The target is acyl carrier protein from Micrococcales.

Target sequence: MTVDRRRILAELPLPLGPDAGELDAIRMAIALEDACGVTLPEDAIDVVHLGRSEAIESLLCTLAGGERCAAS

Starting nanobody (both chains are numbered sequentially): QVQLQESGGGLVQAGGSLRVSCAASGRRLRLYSVAWFRQAPGKEREFLAAMSIDGNTYYGDSVRGRFTISRDYAKNSVDLQLDGLRPEDTAVYYCAARRAFEPSVNPDDYDYWGQGTQVTVSS

Co-folded model of the target and the binder:
């Protein structure tokens, strides 16, 4: 049983602040890869993809096998 | 999966210098803490130097002041400048990487290793 994605995101320091940079995105990527058991595409390891819970949810949904996720 | 390859080893006279390089493929080293170890015949791997993901550097006591670790983002490599070499520095030099912000002095904490490069220091 994989860990509940919503619970994982609730425990992370999100959203990243306006001063967040690449190091903050890398820290988030390590936490997500460990918690979710995934390998993030290198192009997704930035503040845009990893700075907010909604963006992370969209990314993880895309990685889960090509099903598209609802925008809401 | 990152793949690591060391280069730059060779034969050098005591007091000389070498630069060894750890080049990565598969993923960018910016995502890893990277360390250098060495192993002489019949000995355990010895921690030499490391760099955290955020660029802090750490050195083992035996090499303090003589070795300098640096990253080259353009080459996707982490280099170790070896100055003031002595015959006791003769060993195979290995780079290693781990997916954590902080490096470790314990070789068992590293998941990715190169094959090593031989450094031989003659007297």
């Amino acid at each position: 049983m994989t860990v509940d994605r919503r619970r994982i995101l609730a425990e992370l320091p999100l959203p990243l602040g306006p001063d967040a940079g690449e190091l903050d995105a890398i820290r988030m990527a390590i936490a997500l890869e460990d918690a979710c058991g995934v390998t993030l595409p290198e192009d997704a390891i930035d503040v845009v993809h990893l700075g907010r819970s909604e963006a992370i949810e969209s990314l993880l949904c895309t990685l889960a096998g090509g099903e598209r996720c609802a925008a809401s | 999966q990152v793949q690591l390859q060391e280069s730059g080893g060779g034969l050098v006279q005591a007091g000389g210098s070498l630069r060894v390089s750890c080049a990565a493929s598969g993923r960018r080293l910016r995502l890893y803490s990277v360390a250098w170890f060495r192993q002489a015949p019949g000995k355990e791997r010895e921690f030499l130097a490391a760099m955290s993901i955020d660029g802090n550097t750490y050195y083992g006591d035996s090499v303090r002041g003589r070795f300098t670790i640096s990253r080259d983002y353009a080459k996707n490599s982490v280099d170790l400048q070896l100055d003031g070499l002595r015959p006791e520095d003769t060993a195979v030099y290995y780079c290693a990487a781990r997916r954590a912000f902080e490096p470790s002095v314990n070789p068992d904490d590293y998941d990715y290793w190169g094959q090593g490069t031989q450094v031989t220091v003659s007297s």

All structures and binding effects described here are predicted by computation rather than measured in the laboratory.

## Design 1: L31K/D54V

The starting nanobody serves as the parent sequence, the best design so far. Its Leu31, in CDR1, rests against target Ile26, Glu42 and Ile45, and its Asp54, in CDR2, against target Leu23. The binder bearing L31K/D54V is predicted to engage the target far less tightly than the parent sequence does, and is set aside. No reliable complex emerges; lysine may be poorly accommodated between the target's isoleucines.

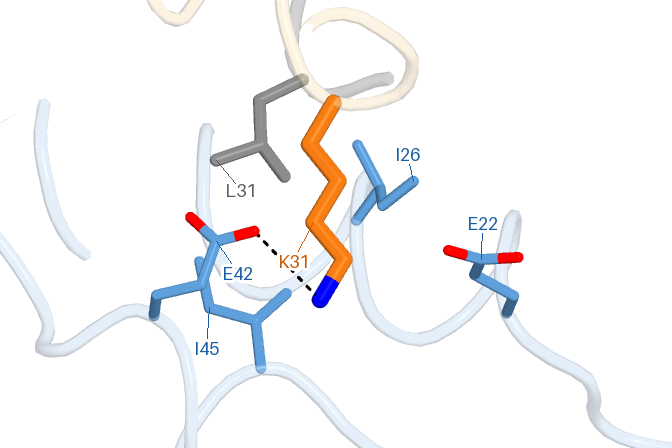
L31K near target Glu22, Ile26, Glu42 and Ile45, with the old side chain gray, the new one orange and target residues blue. Each close-up shows one of several predicted models, with close polar atoms joined by dashes; only those that persist from model to model count as bonds in the text.

## Design 2: R27K/I53Y

Binder Arg27, in CDR1, forms a salt bridge with target Glu33 and a hydrogen bond to the backbone of target Leu40; binder Ile53, in CDR2, touches target Ile26. With R27K/I53Y, the binder is a much weaker predicted hit than the parent sequence. Its placement is uncertain. Lysine may be unable to reach both of arginine's partners, or tyrosine may crowd the helix.

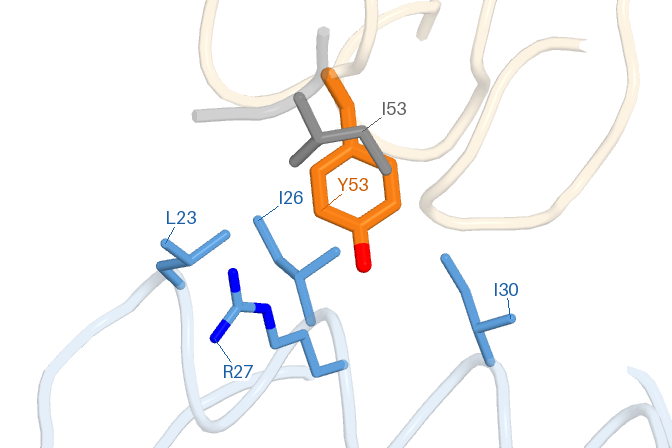
I53Y beside target Leu23, Ile26, Arg27 and Ile30.

## Design 3: R27F/R99M

Binder Arg27 and Arg99, the latter in CDR3, both pair with target Glu33, and Arg99 also pairs with target Asp34. The R27F/R99M variant, modelled with the target, is seemingly a far weaker binder than the parent sequence. No dependable pose is found, plausibly because neither neutral side chain can balance these acidic residues.

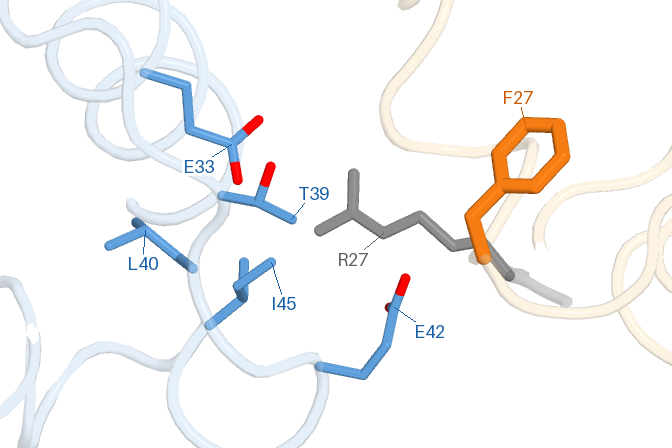
R27F near target Glu33, Thr39 and Leu40.

## Design 4: R27K/R99K/F101D

The same arginines, which share target Glu33, become lysines, while aspartate replaces binder Phe101, a CDR3 residue lying against target Leu23 and Arg27. This binder is predicted to engage the target less tightly than the parent sequence does. The pose is unresolved. Charge alone may not substitute for arginine's hydrogen-bonding geometry, although the new aspartate could also be responsible.

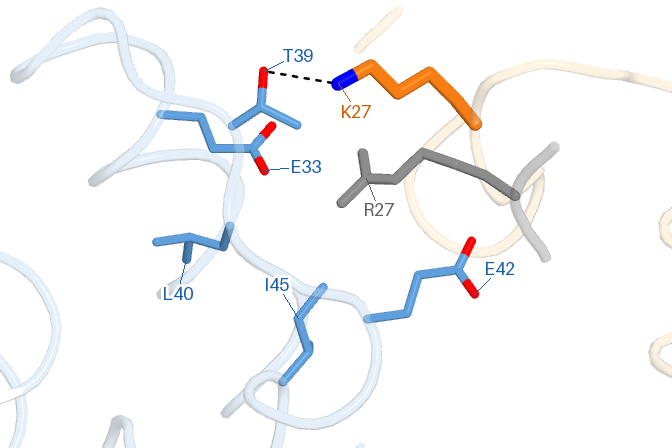
R27K near target Glu33, Thr39 and Leu40.

## Design 5: R27Q/L31R/F101V

These changes affect binder Arg27, the partner of target Glu33 and Leu40; binder Leu31, which meets target Ile26, Glu42 and Ile45; and binder Phe101, against target Leu23 and Arg27. The result is a weaker predicted hit than the parent sequence. Without a trustworthy pose the cause is open, but glutamine cannot form a salt bridge, and arginine brings charge to a largely nonpolar site.

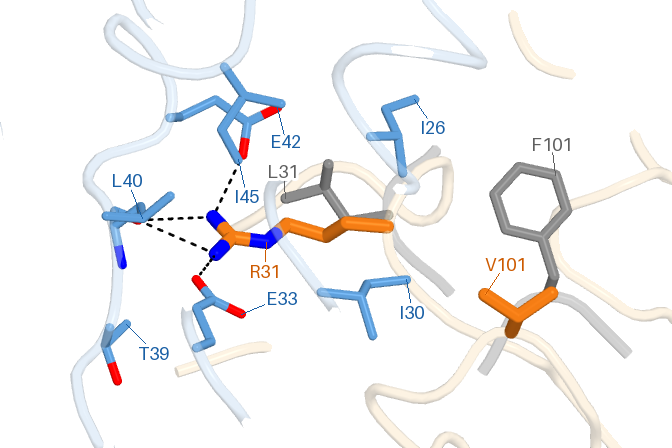
L31R/F101V with target Ile26, Ile30, Glu42 and Ile45.

## Design 6: L31I/F101L

Both changes keep nonpolar character, at binder Leu31 (against target Ile26, Glu42 and Ile45) and Phe101 (against target Leu23 and Arg27). Modelled in complex, L31I/F101L is seemingly a far stronger binder, and it becomes the parent sequence.

Binder Ile31 now contacts target Ile26 and Ile30, while Leu101 touches only target Arg27. Binder Arg28 loses a backbone hydrogen bond to target Glu42, but binder Arg30 gains contact with target Ile26 and hydrogen bonds to the backbones of target Glu42 and Ile45. The reshaped side chains may let Arg30 settle more closely, though neither change can be credited alone.

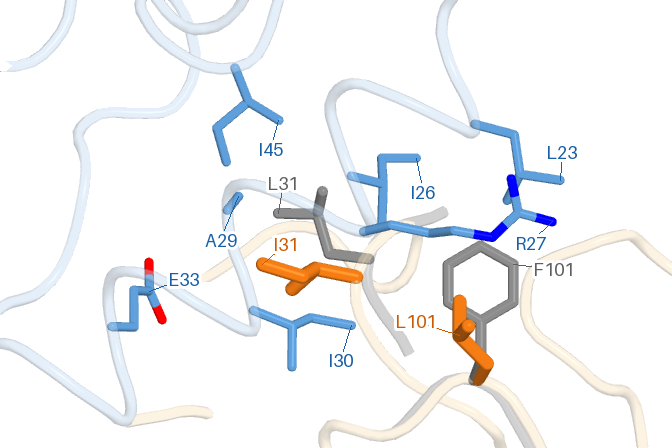
L31I/F101L with target Leu23, Ile26, Arg27 and Ile30.

## Design 7: R30P/R99G

Besides its backbone hydrogen bonds and nonpolar contacts, binder Arg30 forms salt bridges with target Glu22 and Glu42; binder Arg99 pairs with target Glu33 and Asp34. The binder bearing R30P/R99G is expected to engage the target far less tightly than the parent sequence does. It has no convincing pose. Both acidic patches probably lose a partner, and proline and glycine may also disturb the loops.

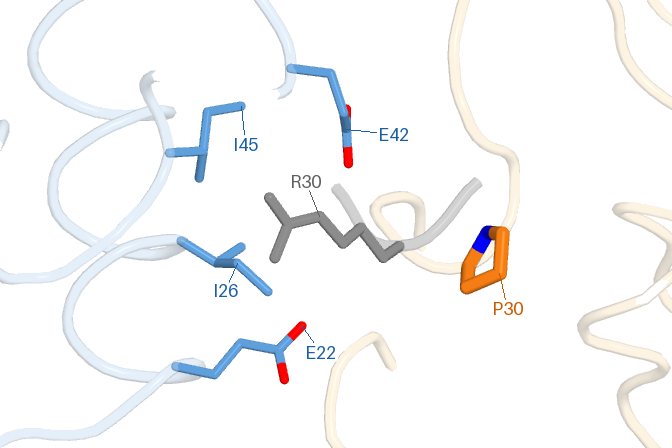
R30P, laid onto the parent sequence's pose, near target Glu22, Ile26, Glu42 and Ile45.

## Design 8: I31L/L101F/V105T

Binder Ile31, against target Ile26 and Ile30, and Leu101, against target Arg27, revert to their starting identities; Val105, in CDR3, has no persistent target contact. This combination is a much weaker predicted hit than the parent sequence.

Leu31 and Phe101 resume their original contacts, and Thr105 remains unengaged. Binder Arg30 loses target Ile26 and the hydrogen bond to target Glu42's backbone, and binder Arg27 loses contact with target Thr39. The reversions thus appear to undo the closer fit.

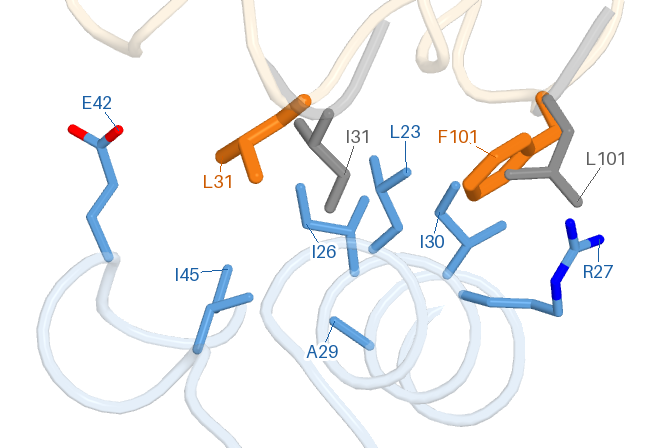
I31L/L101F with target Leu23, Ile26, Arg27, Ile30 and Ile45.

## Design 9: R28E/R30K/I53V

Binder Arg28 lies against target Glu42, Arg30 bridges target Glu22 and Glu42, and Ile53 touches target Ile26. In modelling, R28E/R30K/I53V is seemingly a far weaker binder than the parent sequence. No clear arrangement emerges. The new glutamate may repel target Glu42, and lysine probably cannot reproduce Arg30's hydrogen bonds.

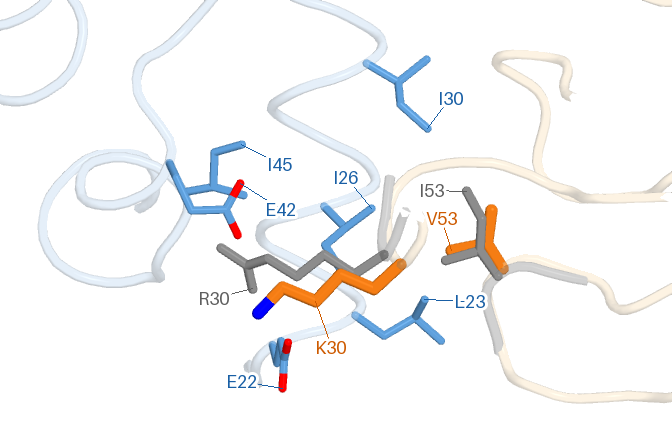
R30K/I53V, laid onto the parent sequence's pose, near target Glu22, Ile26 and Glu42.

## Design 10: R30Y/A100I/L101W

Larger nonpolar side chains replace binder Ala100, which grazes target Ile30, and Leu101, which touches target Arg27; tyrosine replaces Arg30, the partner of target Glu22 and Glu42. The binder is predicted to engage the target much less tightly than the parent sequence does. Its pose is indeterminate, with lost salt bridges and crowding in CDR3 both plausible causes.

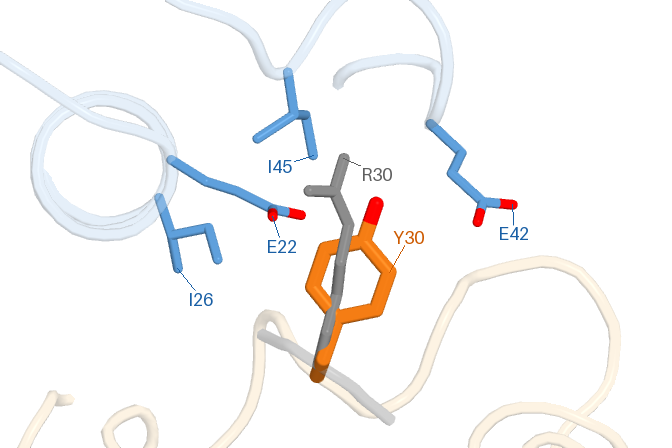
R30Y near target Glu22, Ile26, Glu42 and Ile45.

## Design 11: I31D/I53T/L101Y

Binder Ile31 and Ile53 both contact target Ile26, with Ile31 also reaching target Ile30; binder Leu101 meets target Arg27. With I31D/I53T/L101Y, the binder is a far weaker predicted hit than the parent sequence. It cannot be placed reliably. Covering the target's isoleucines with aspartate and threonine would likely cost these polar groups their water without compensation.

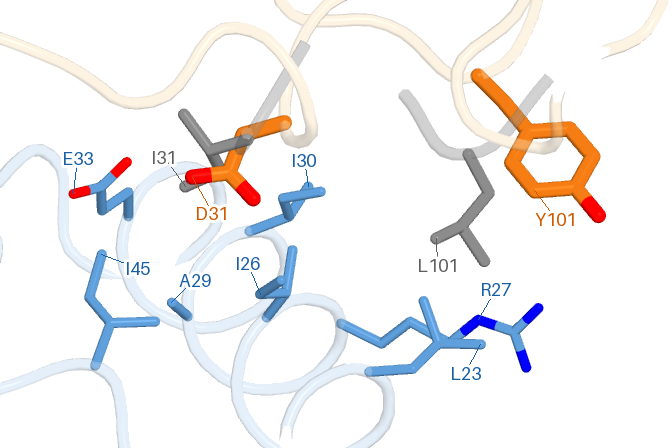
I31D/L101Y with target Ile26, Arg27 and Ile30.

## Design 12: R30Y/A100I/L101R

The changes again remove binder Arg30 from target Glu22 and Glu42 and enlarge Ala100 near target Ile30, but arginine now replaces Leu101 beside target Arg27. The modelled variant is seemingly a much weaker binder than the parent sequence, with no settled pose. Its resemblance to Design 10 suggests the shared R30Y/A100I changes, although like charges may also repel at position 101.

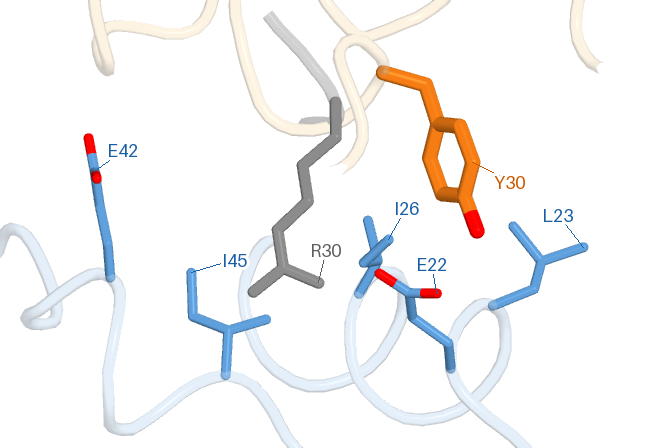
R30Y near target Glu22, Leu23, Ile26 and Glu42.

## Design 13: R30E/I53F

The charge of binder Arg30, paired with target Glu22 and Glu42, is reversed, and binder Ile53, against target Ile26, becomes aromatic. The binder bearing R30E/I53F is predicted to engage the target far less tightly than the parent sequence does. No credible complex results. Repulsion among the glutamates is a likely reason, with the ring's contribution unknown.

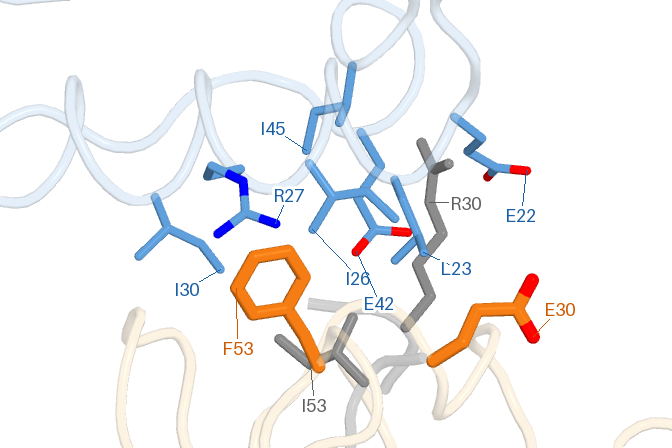
R30E/I53F with target Glu22, Leu23, Ile26 and Glu42.

## Design 14: R28K/L101S/P103A

Binder Arg28 rests against target Glu42 and Leu101 against target Arg27, while Pro103, in CDR3, makes no lasting target contact. With R28K/L101S/P103A, the binder is a stronger predicted hit, and it becomes the parent sequence.

Lys28 keeps the contact with target Glu42, Ser101 only brushes target Arg27 and Ile30, and Ala103 stays unengaged. Binder Ile53 now also reaches target Leu23. A smaller residue at position 101 may permit a closer approach, but the changes are not separated.

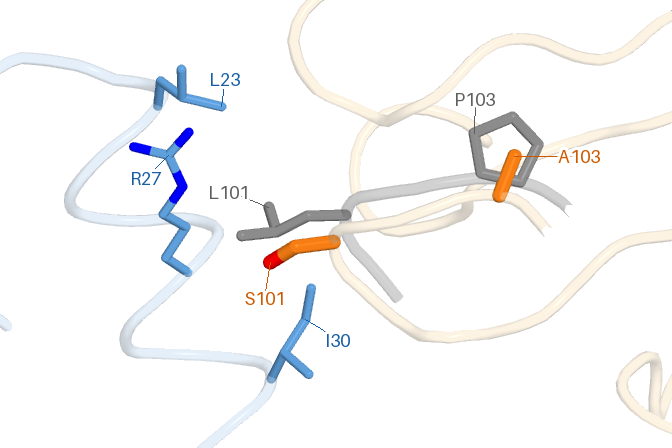
L101S/P103A near target Leu23, Arg27 and Ile30.

## Design 15: K28R/I31L/S101F

Starting residues return in place of binder Lys28 (against target Glu42), Ile31 (against target Ile26 and Ile30) and Ser101 (grazing target Arg27 and Ile30). Modelled in complex, this variant is seemingly a far weaker binder than the parent sequence.

Arg28 keeps target Glu42, Leu31 shifts toward target Glu42 and Ile45, and Phe101 covers target Leu23, Arg27 and Ile30. Binder Arg30, however, loses target Ile26 and its hydrogen bonds to the target backbone, which may outweigh the added contacts.

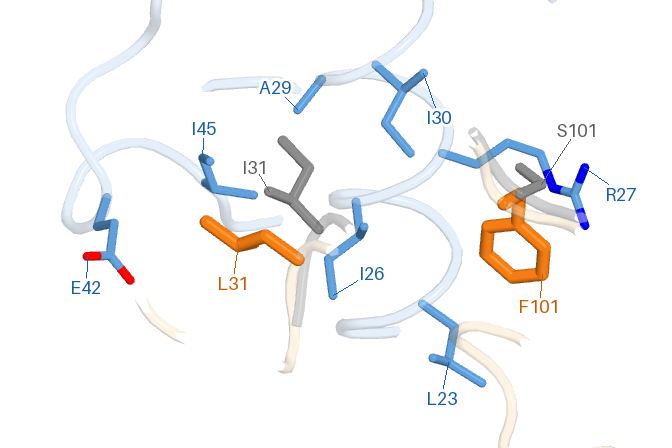
I31L/S101F with target Leu23, Ile26, Arg27, Ile30 and Ile45.

## Design 16: R30K/I53F/R99K

Lysines replace binder Arg30, paired with target Glu22 and Glu42, and Arg99, paired with target Glu33 and Asp34; phenylalanine replaces Ile53, against target Leu23 and Ile26. This binder is expected to engage the target much less tightly than the parent sequence does. Its position is unresolved. Since charge is preserved, arginine's geometry or the ring's bulk probably matters.

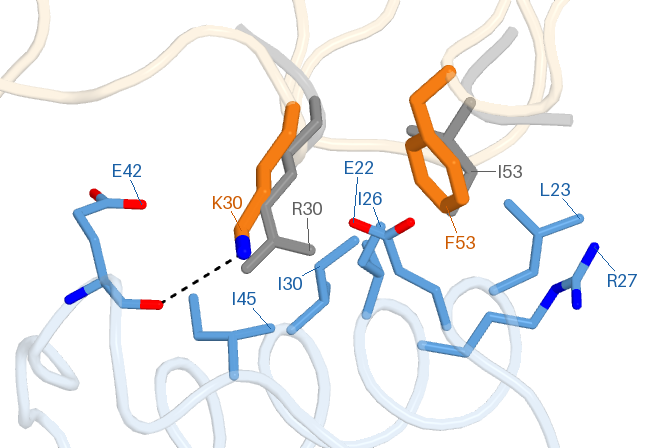
R30K/I53F with target Glu22, Leu23, Ile26 and Glu42.

## Design 17: K28R/S101F/D111R

Binder Lys28 touches target Glu42, Ser101 skims target Arg27 and Ile30, and Asp111, in CDR3, has no stable target contact. With K28R/S101F/D111R, the binder is a far weaker predicted hit than the parent sequence.

Arg28 retains target Glu42, Phe101 meets target Leu23 and Arg27, and Arg111 remains unengaged. Binder Arg30 loses target Ile26, and binder Ile53 loses target Leu23. The ring may hold the binder away even with Ile31 present, though an indirect effect of D111R is possible.

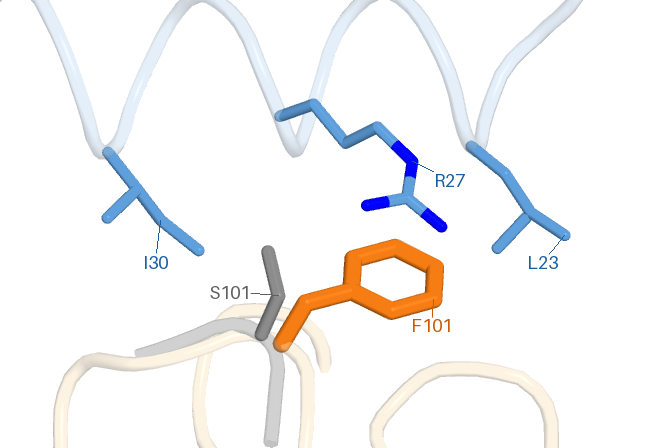
S101F beside target Leu23, Arg27 and Ile30.

## Design 18: R30A/D54N

Binder Arg30, which bridges target Glu22 and Glu42, is truncated, and Asp54, against target Leu23, is neutralized. The modelled R30A/D54N variant is seemingly a much weaker binder than the parent sequence. It lacks a reliable pose. Asparagine is close to aspartate in shape, so losing the arginine's network is the likelier cause.

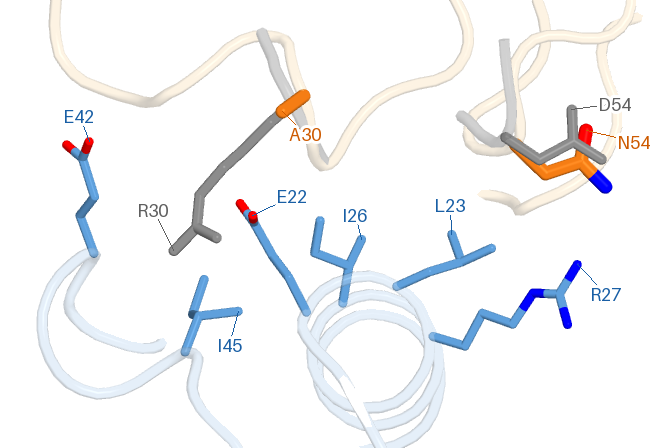
R30A/D54N with target Glu22, Leu23, Ile26 and Glu42.

## Design 19: K28R/I31L

Binder Lys28 lies against target Glu42, and Ile31 against target Ile26 and Ile30. The binder bearing K28R/I31L is predicted to engage the target far less tightly than the parent sequence does.

Arg28 adds a salt bridge and a backbone hydrogen bond with target Glu42, and Leu31 contacts target Ile26, Glu42 and Ile45. Binder Arg30 loses its side-on contact with target Ile45 and its hydrogen bond to target Glu42's backbone. That bond also disappears in Designs 8 and 15, suggesting that leucine at position 31 interferes with its neighbour.

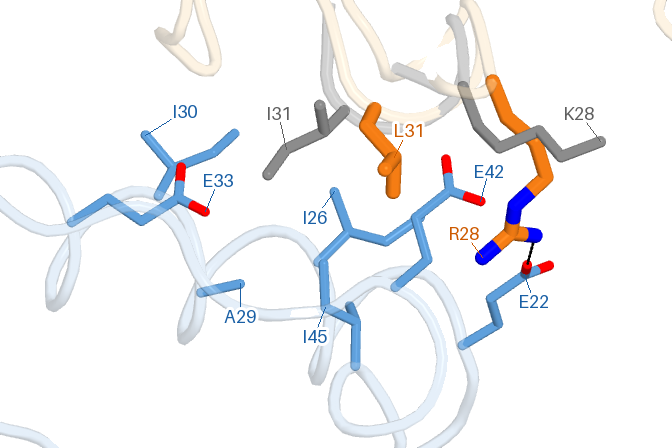
K28R/I31L with target Ile26, Ile30, Glu42 and Ile45.

## What the predictions favor

The best binder is Design 14, which differs from the start by R28K/L31I/F101S/P103A. It is predicted to bind far more strongly than the starting nanobody, with moderate confidence in the interface.

Final sequence: QVQLQESGGGLVQAGGSLRVSCAASGRKLRIYSVAWFRQAPGKEREFLAAMSIDGNTYYGDSVRGRFTISRDYAKNSVDLQLDGLRPEDTAVYYCAARRASEASVNPDDYDYWGQGTQVTVSS

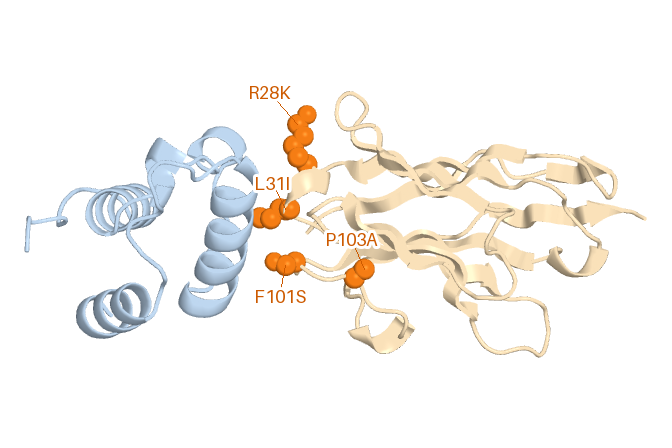
The final complex, with the target pale blue, the binder pale orange and side chains that differ from the start as orange spheres.

The predictions favor arginines facing the target's acidic patches: binder Arg30 for target Glu22, Glu42 and the nearby backbone, binder Arg27 for target Glu33 and the Leu40 backbone, and binder Arg99 for target Glu33 and Asp34. Every design replacing one of them fares worse, even with lysine, although other changes are always present. Binder position 28, beside target Glu42, accommodates either lysine or arginine.

Between these patches, the target's helical Leu23, Ile26 and Ile30 suit branched nonpolar side chains, with isoleucine favored at binder positions 31 and 53. Binder Asp54 borders target Leu23, and the framework Gln1 hydrogen-bonds to target Thr39. Position 101 appears best kept small. The predictions argue against acidic residues facing the target's glutamates, charge or leucine at binder position 31, aromatic rings at 53 or 101, and any added contact that comes at the expense of binder Arg30's fit.